# Side-chain swaps in a nanobody against a HIT domain protein

The target is a HIT domain-containing protein from Actinomycetota.

Target sequence: MDEHWRVAHAFGTALPGWLVLLPRRHVTAIADLTDAEAVGLGVWQVRLSRALHRVTGCAKTYVAQFAEAPGFGHVHFHVIPRAVDLAAESRGPSIFGLLDAAHEVPVAERDALAGRLAAYLAE

Starting nanobody: QVQLVESGGGVVQPGRSLRLSCAASGFTFSTNNIGWYRQAPGKQRELVARILGFFDITNYADSVKGRFTISRDNSKNTMYLQMNSLKPEDTAVYYCAAMVFVSSGGFEGHWGQGTQVTVSS

The two are predicted to dock like this:
């Protein structure tokens, strides 16, 4: 993390390694990001994608931002590892179906994965 | 405050149809993952159908494909489940649910109270 950005493994997802990249400042539109924040955004998206490739063996990452929740449109970027064997019907935008009220990655697995990513990013 | 209220459940004969409604307040269906789940006695809750908010992509459980249709009316902030060709195996309490982003870095599931659907002769 740095002075402008923080990263969390998302909760409420069934997909291990689903990351959320958040500005530390309360921002509700990408247009309101400062230039310094924008530079960090670009760097972090690439660094997180590299870490996910190394740690999870994913084929690629998806990056997306919408933040349209009424009244709480806090900017957040998804960085999502697309596994080599992810079912074809779950690829692309359909991967958001893994945000599921009934199923999520256990806390212990989520924390272990976050620790491996943090170790990689510290190198 | 997020609230979800289901309606439209009832008792019907096999082969008939029902339409469930879920009215939402405290958030907007158009931007969130929303869906229907069901729980039969002695079983775990299972996904029936879902809409991925921004994409208008629908997912269905294999057991209901071709028979059930999920839809929404954004002007009424209401989600629907059209259930055709009902079978006794569809008997369950049906819940609507939504995933709402939380600024701590994740998504929280919100559930309605449920509506009973019973399919029996």
């Amino acid at each position: 993390m740095d002075e402008h950005w923080r990263v969390a493994h998302a909760f409420g997802t069934a997909l291990p390694g689903w990351l959320v990249l958040l500005p530390r400042r309360h921002v509700t539109a990408i247009a309101d990001l400062t230039d310094a924040e924008a530079v960090g955004l670009g760097v972090w998206q690439v660094r997180l994608s590299r870490a996910l490739h190394r740690v999870t063996g994913c084929a690629k990452t998806y990056v997306a931002q919408f933040a349209e929740a009424p009244g709480f449109g806090h900017v957040h970027f998804h960085v999502i590892p697309r596994a080599v064997d992810l079912a074809a019907e779950s690829r692309g935008p359909s991967i958001f179906g893994l945000l599921d009220a009934a199923h999520e990655v256990p806390v212990a697995e989520r924390d272990a994965l976050a620790g491996r990513l943090a170790a990689y990013l510290a190198e | 405050q997020v609230q979800l209220v289901e309606s439209g459940g009832g008792v019907v004969q096999p082969g008939r149809s029902l339409r469930l409604s879920c009215a939402a307040s405290g958030f907007t269906f158009s931007t969130n993952n929303i869906g229907w789940y069901r729980q039969a006695p002695g079983k775990q809750r299972e996904l029936v159908a879902r809409i991925l908010g921004f994409f208008d992509i629908t997912n269905y459980a294999d057991s209901v494909k071709g028979r059930f249709t999920i839809s929404r009316d954004n002007s009424k902030n209401t989600m629907y489940l059209q259930m055709n060709s009902l079978k006794p195996e569809d008997t369950a309490v049906y819940y609507c649910a939504a995933m709402v982003f939380v600024s701590s870095g994740g998504f929280e599931g919100h559930w309605g109270q449920g509506t009973q659907v019973t399919v029996s002769s």

Every structure and binding outcome here comes from a computed prediction, not a measurement.

1. Q: The starting nanobody is our first baseline. In its CDR3 loop, Phe101 rests against target Val20 and His76, while Gly106 grazes target Ala10 and Phe11. What do Phe101His and Gly106Val do together?
A: Predicted affinity is lower, so the baseline stays. The model cannot place this design reliably, and either swap could be responsible.

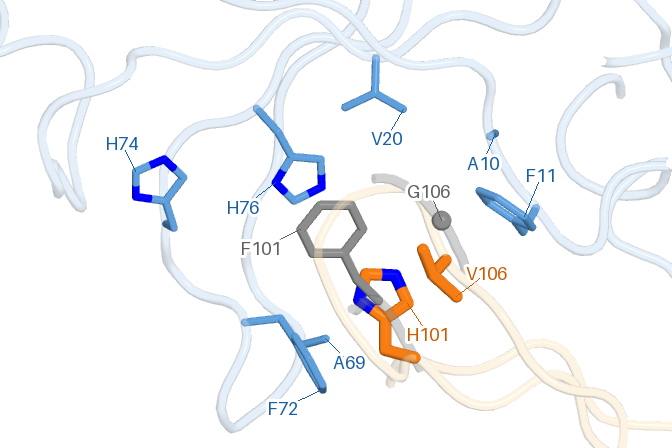
Phe101His and Gly106Val, with old side chains in gray, new ones in orange, and target residues including Phe11, Val20 and His76 in blue. The close-ups each come from a single predicted structure, whose polar contacts are dashed; the discussion ignores those that don't recur across predictions.

2. Q: Phe55 in CDR2 sits against target Phe66, Pro93 and Phe96, and Val102 in CDR3 meets target Phe11. How does Phe55Val with Val102Ile fare?
A: It comes out behind in the prediction and is dropped. Both positions stay hydrophobic, which suggests that shape matters, but there is no dependable structure to check.

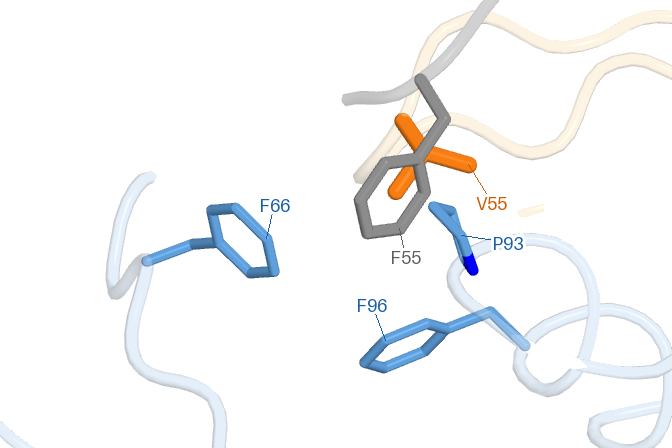
Phe55Val beside target Phe66, Pro93 and Phe96.

3. Q: What about Phe55Val alone, at the same patch of target Phe66, Pro93 and Phe96?
A: This design also has lower predicted affinity, so the swap is costly by itself. Its placement is uncertain, but valine is probably too short to cover three target rings.

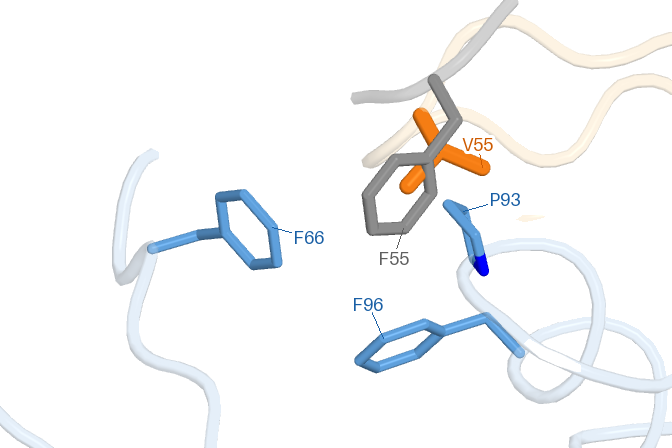
Phe55Val on its own, with target Phe66, Pro93 and Phe96.

4. Q: Phe101Ser trades the CDR3 ring touching target Val20 and His76 for a small polar group. What follows?
A: The design falls behind the baseline in the prediction. No clear binding geometry emerges, though serine may simply lack the reach to meet the target from here.

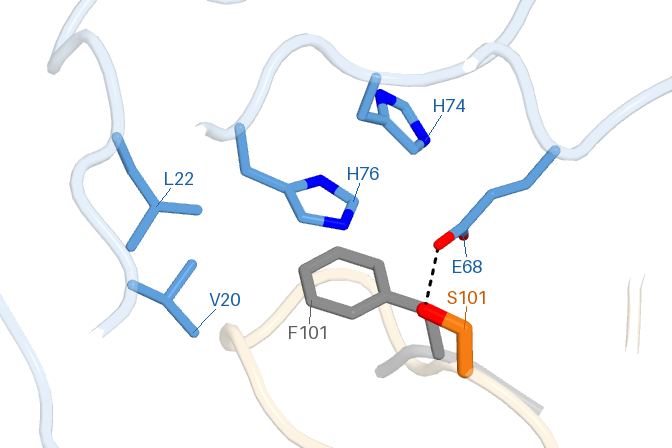
Phe101Ser near target Val20, Leu22, His74 and His76.

5. Q: Phe55Tyr adds a hydroxyl to the ring facing target Phe66, Pro93 and Phe96. How does it compare?
A: Predicted affinity is lower, and the binder keeps Phe55. The modelled complex is unreliable, but a plausible cost is burying a polar group in a greasy patch with no hydrogen-bond partner.

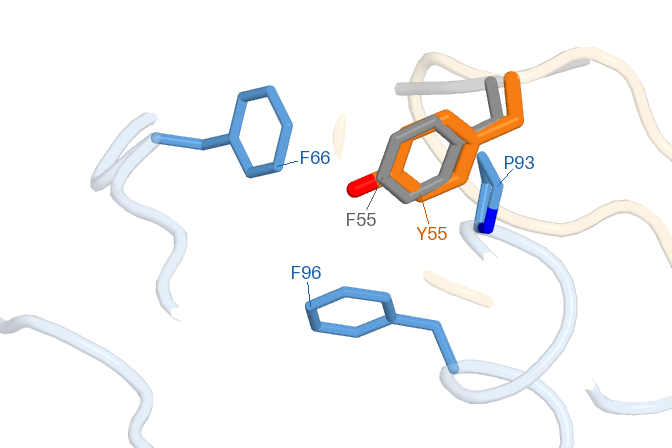
Phe55Tyr with target Phe66, Pro93 and Phe96.

6. Q: Gly105 in CDR3 lightly brushes target Ala8 through Phe11, plus Val20 and Leu22. What does Gly105Tyr do?
A: It comes out about level in the prediction and is not kept. The tyrosine hydrogen-bonds to target Arg6, lies against Ala8, Phe11 and Leu22, and pairs backbones with Phe11. Binder Phe101 also gains contacts, but binder Thr31, Ser103 and Phe107 lose some, so the changes may cancel.

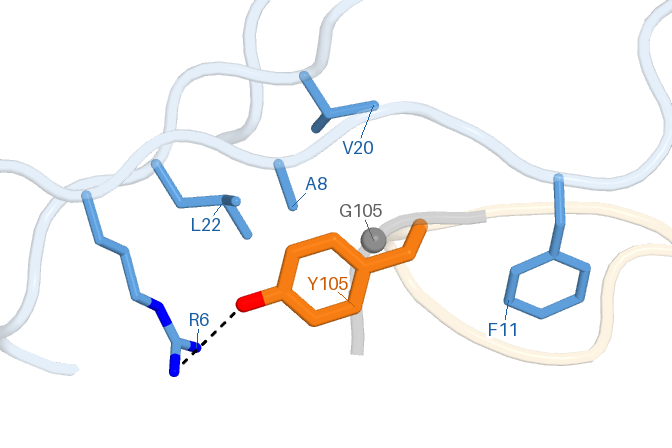
Gly105Tyr among target Arg6, Ala8, Phe11, Val20 and Leu22.

7. Q: Next door, Ser104 only skims target Arg6, Ala8 and Phe11. What happens when Ser104Asp adds a negative charge?
A: Predicted affinity drops, and the serine stays. A salt bridge to target Arg6 might seem possible, but without a trustworthy structure the contacts cannot explain the result.

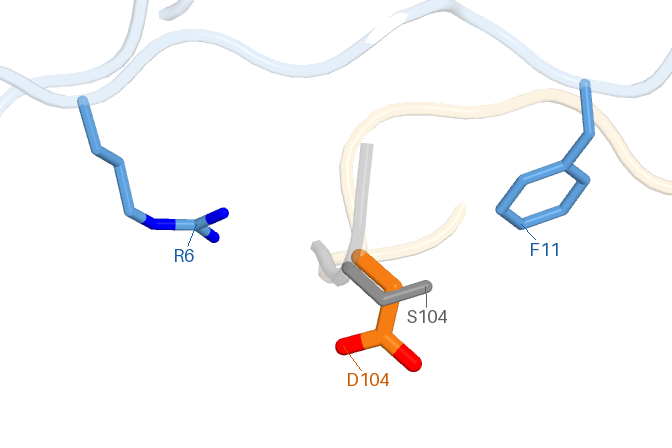
Ser104Asp near target Arg6 and Phe11.

8. Q: Gly106Trp puts the largest side chain where CDR3 just reaches target Ala10 and Phe11. How does that rank?
A: It lands behind in the prediction and is set aside. The model settles on no firm placement; perhaps there is little room, or the loop needs glycine's flexibility.

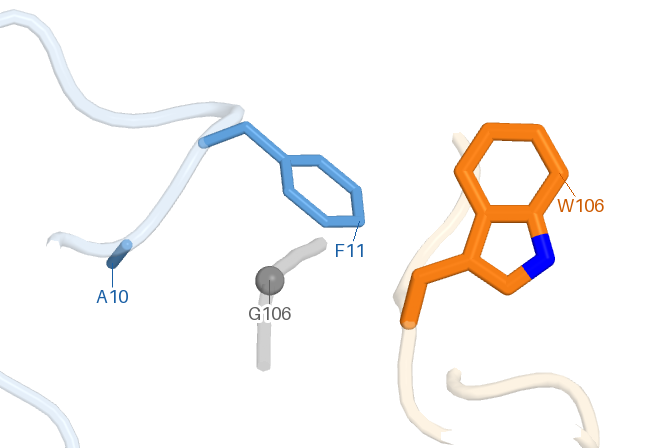
Gly106Trp, overlaid on the baseline's pose, by target Ala10 and Phe11.

9. Q: Asn33 in CDR1 hydrogen-bonds to the backbone of target Phe96 and Leu99. What if Asn33Ile joins Phe55Tyr, at the patch around target Phe66?
A: The pair has lower predicted affinity than the baseline, and its geometry is uncertain. Isoleucine's side chain cannot form those bonds, but Phe55Tyr already trails alone, so the effect of Asn33Ile is unknown.

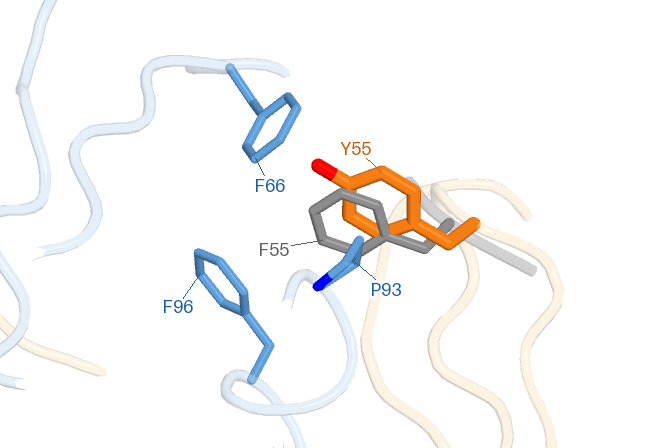
Phe55Tyr facing target Phe66, Pro93 and Phe96.

10. Q: Phe54 in CDR2 leans on target Phe66 and Glu68. What does Phe54Leu change?
A: This design comes out ahead in the prediction and becomes the baseline. Leu54 touches target Phe66 and Phe96, while binder Thr31 and Ser104 gain hydrogen bonds to target Ala69 and Arg6, respectively. A smaller hydrophobic side chain seems to fit better against the two rings.

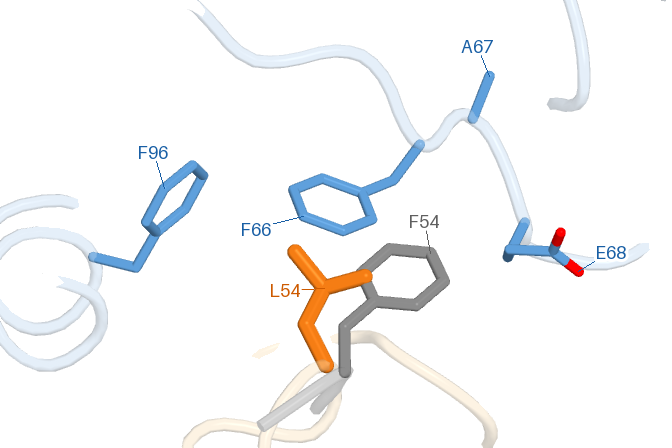
Phe54Leu with target Phe66, Ala67, Glu68 and Phe96.

11. Q: With Leu54 against target Phe66 and Phe96, how does Leu54Trp do?
A: Predicted affinity is far lower, so leucine stays. There is no reliable complex to inspect, but the order of leucine, then phenylalanine, then tryptophan suggests limited space.

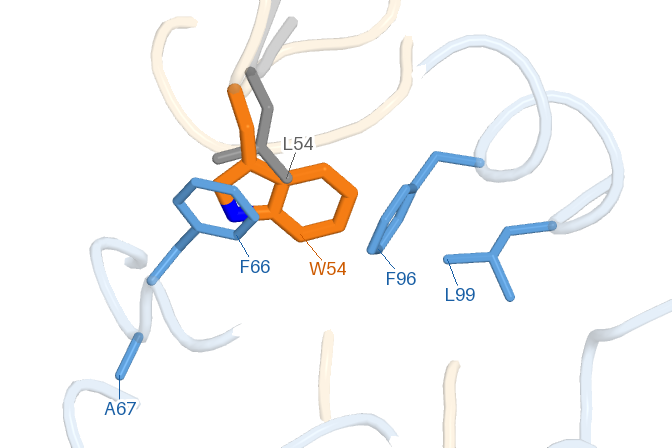
Leu54Trp near target Phe66, Ala67, Phe96 and Leu99.

12. Q: Phe107 in CDR3 pairs backbones with target Phe11 and presses on target His78 and Leu99. What comes of Phe107Leu?
A: It falls far behind in the prediction and is dropped. Its contacts cannot be read with confidence. The ring may fill a space that leucine cannot, steadying the backbone pairing.

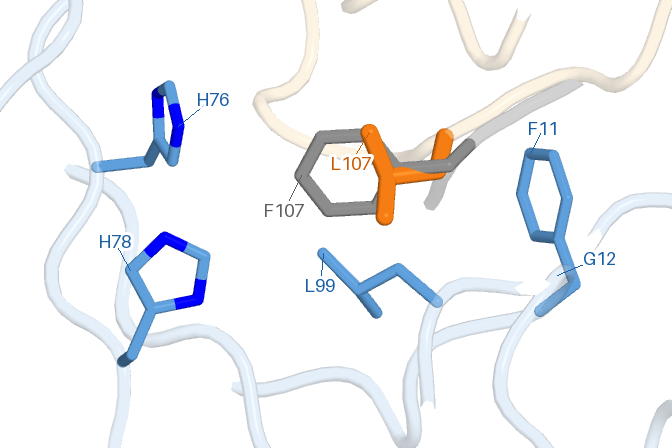
Phe107Leu, overlaid on the baseline's pose, with target Phe11, His76, His78 and Leu99.

13. Q: Val100 in CDR3 touches target Phe72, and Phe107 meets target Phe11, His78 and Leu99. What about Val100Leu with Phe107Tyr?
A: Predicted affinity is higher, and both swaps enter the baseline. Leu100 still meets target Phe72, Tyr107 keeps the old contacts and adds a hydrogen bond to target His76, and framework Tyr37 picks up target Ala101. The new bond may help, but neither swap is tested alone.

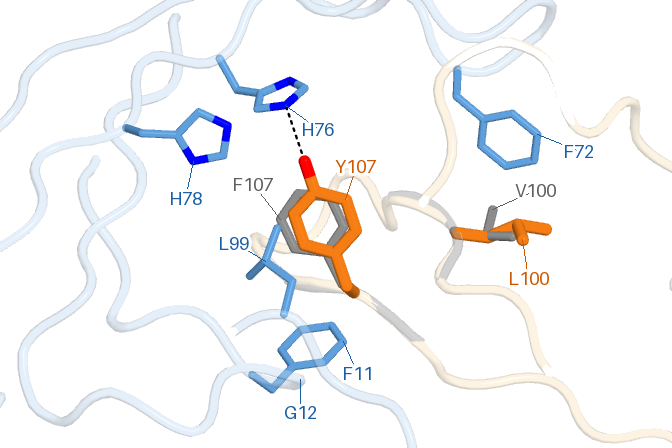
Phe107Tyr and Val100Leu with target Phe11, Phe72, His76, His78 and Leu99.

14. Q: Binder Phe101 now rests on target His76. How does the polar, flexible side chain of Phe101Gln fare?
A: It moves ahead in the prediction and is carried forward. Gln101 lies against target Ala69 and Phe72, and binder Ser104 meets target His76, though some contacts elsewhere are lost. Glutamine may supply reach that serine lacks, although the two are tested on different baselines.

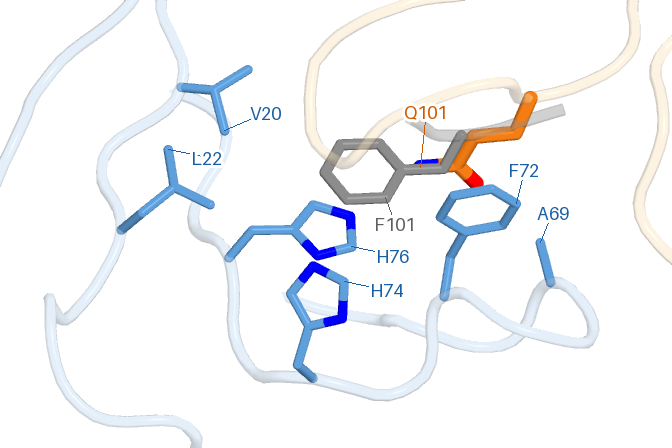
Phe101Gln among target Val20, Ala69, Phe72 and His76.

15. Q: Met99 in CDR3 nestles against target Gly12, Leu99, Asp100 and Ala101, while Gln101 meets target Ala69 and Phe72. What do Met99Leu and Gln101Pro do?
A: Predicted affinity is far lower, and neither is kept. The model finds no convincing arrangement. Proline could distort the loop, or branched leucine could fit poorly where slender methionine lies.

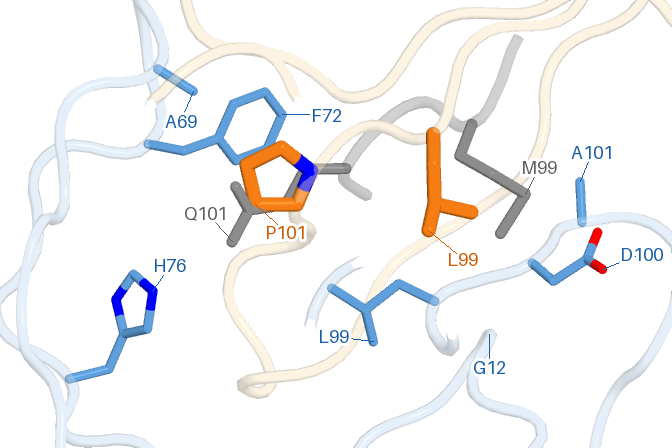
Met99Leu and Gln101Pro with target Gly12, Ala69, Phe72, Leu99 and Asp100.

16. Q: Asn33Trp replaces the CDR1 amide bonded to the backbone of target Phe96 and Leu99. What is the result?
A: The design comes out far behind in the prediction, so Asn33 remains. No dependable structure results, but a bulky ring probably breaks those bonds and crowds the target backbone.

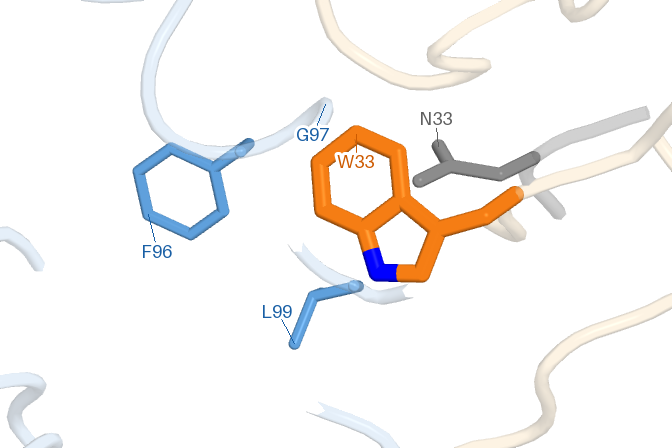
Asn33Trp beside target Phe96, Gly97 and Leu99.

17. Q: In CDR2, Arg50 forms a salt bridge with target Asp100 and touches target Gly97, hydrogen-bonding to its backbone. Ile57 grazes target Pro93 and Ser94. How does Arg50Leu with Ile57Tyr rank?
A: Predicted affinity falls sharply, leaving the baseline unchanged. Losing the charge pair is a likely cause, but the placement is uncertain and the tyrosine may contribute.

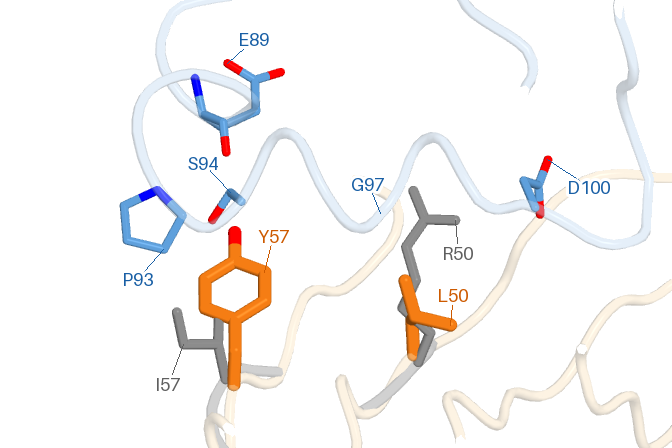
Arg50Leu and Ile57Tyr, overlaid on the baseline's pose, with target Pro93, Ser94, Gly97 and Asp100.

18. Q: Leu52 in CDR2 lies along the target's helical Ser94, Phe96 and Gly97, and Gly105 pairs backbones with target Phe11. What happens with Leu52Ile and Gly105Leu?
A: The pair comes out ahead in the prediction and is kept. Ile52 has the same partners, while Leu105 retains the backbone bond and covers target Ala8, Phe11 and Val20. Binder Gln101 gains a hydrogen bond to target His76, and Leu54 and Ile57 settle against target Phe96 and Pro93, respectively. The added hydrophobic contact may help, but Gly105Tyr shows that contact alone need not, and the swaps are not separated.

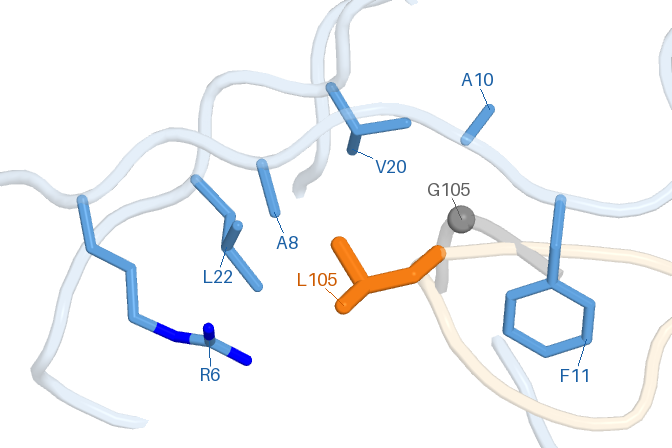
Gly105Leu among target Ala8, Ala10, Phe11, Val20 and Leu22.

Design 18 is the best overall, with far higher predicted affinity than the start. It carries Leu52Ile, Phe54Leu, Val100Leu, Phe101Gln, Gly105Leu and Phe107Tyr.

Final nanobody: QVQLVESGGGVVQPGRSLRLSCAASGFTFSTNNIGWYRQAPGKQRELVARIIGLFDITNYADSVKGRFTISRDNSKNTMYLQMNSLKPEDTAVYYCAAMLQVSSLGYEGHWGQGTQVTVSS

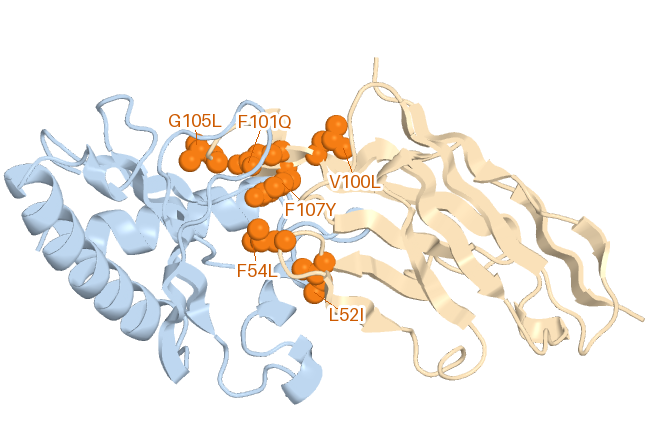
The whole final complex, with the target in pale blue, the binder in pale orange, and side chains that differ from the start as orange spheres.

Against target Phe66 and the helix around Phe96, the predictions favor carefully sized hydrophobic side chains in CDR2: leucine at 54, phenylalanine at 55, and aliphatic residues at 52 and 57. The leading designs also keep their polar anchors, with binder Asn33 bonded to the target backbone and binder Arg50 and Tyr37 holding target Asp100. Binder Met99 and Trp111 cover the target loop nearby.

In CDR3, the predictions favor glutamine at 101, an aromatic ring at 107, and backbone pairing from 105 and 107 to target Phe11. Leucines at 100 and 105 and tyrosine at 107 belong to the best combination, though each is supported only as part of a pair.

The single swaps that the predictions disfavor are tryptophan at binder positions 33, 54 or 106, valine or tyrosine at 55, serine at 101, aspartate at 104 and leucine at 107. Replacing Arg50 or Met99, or putting proline at 101, also looks risky, although that evidence comes only from paired swaps.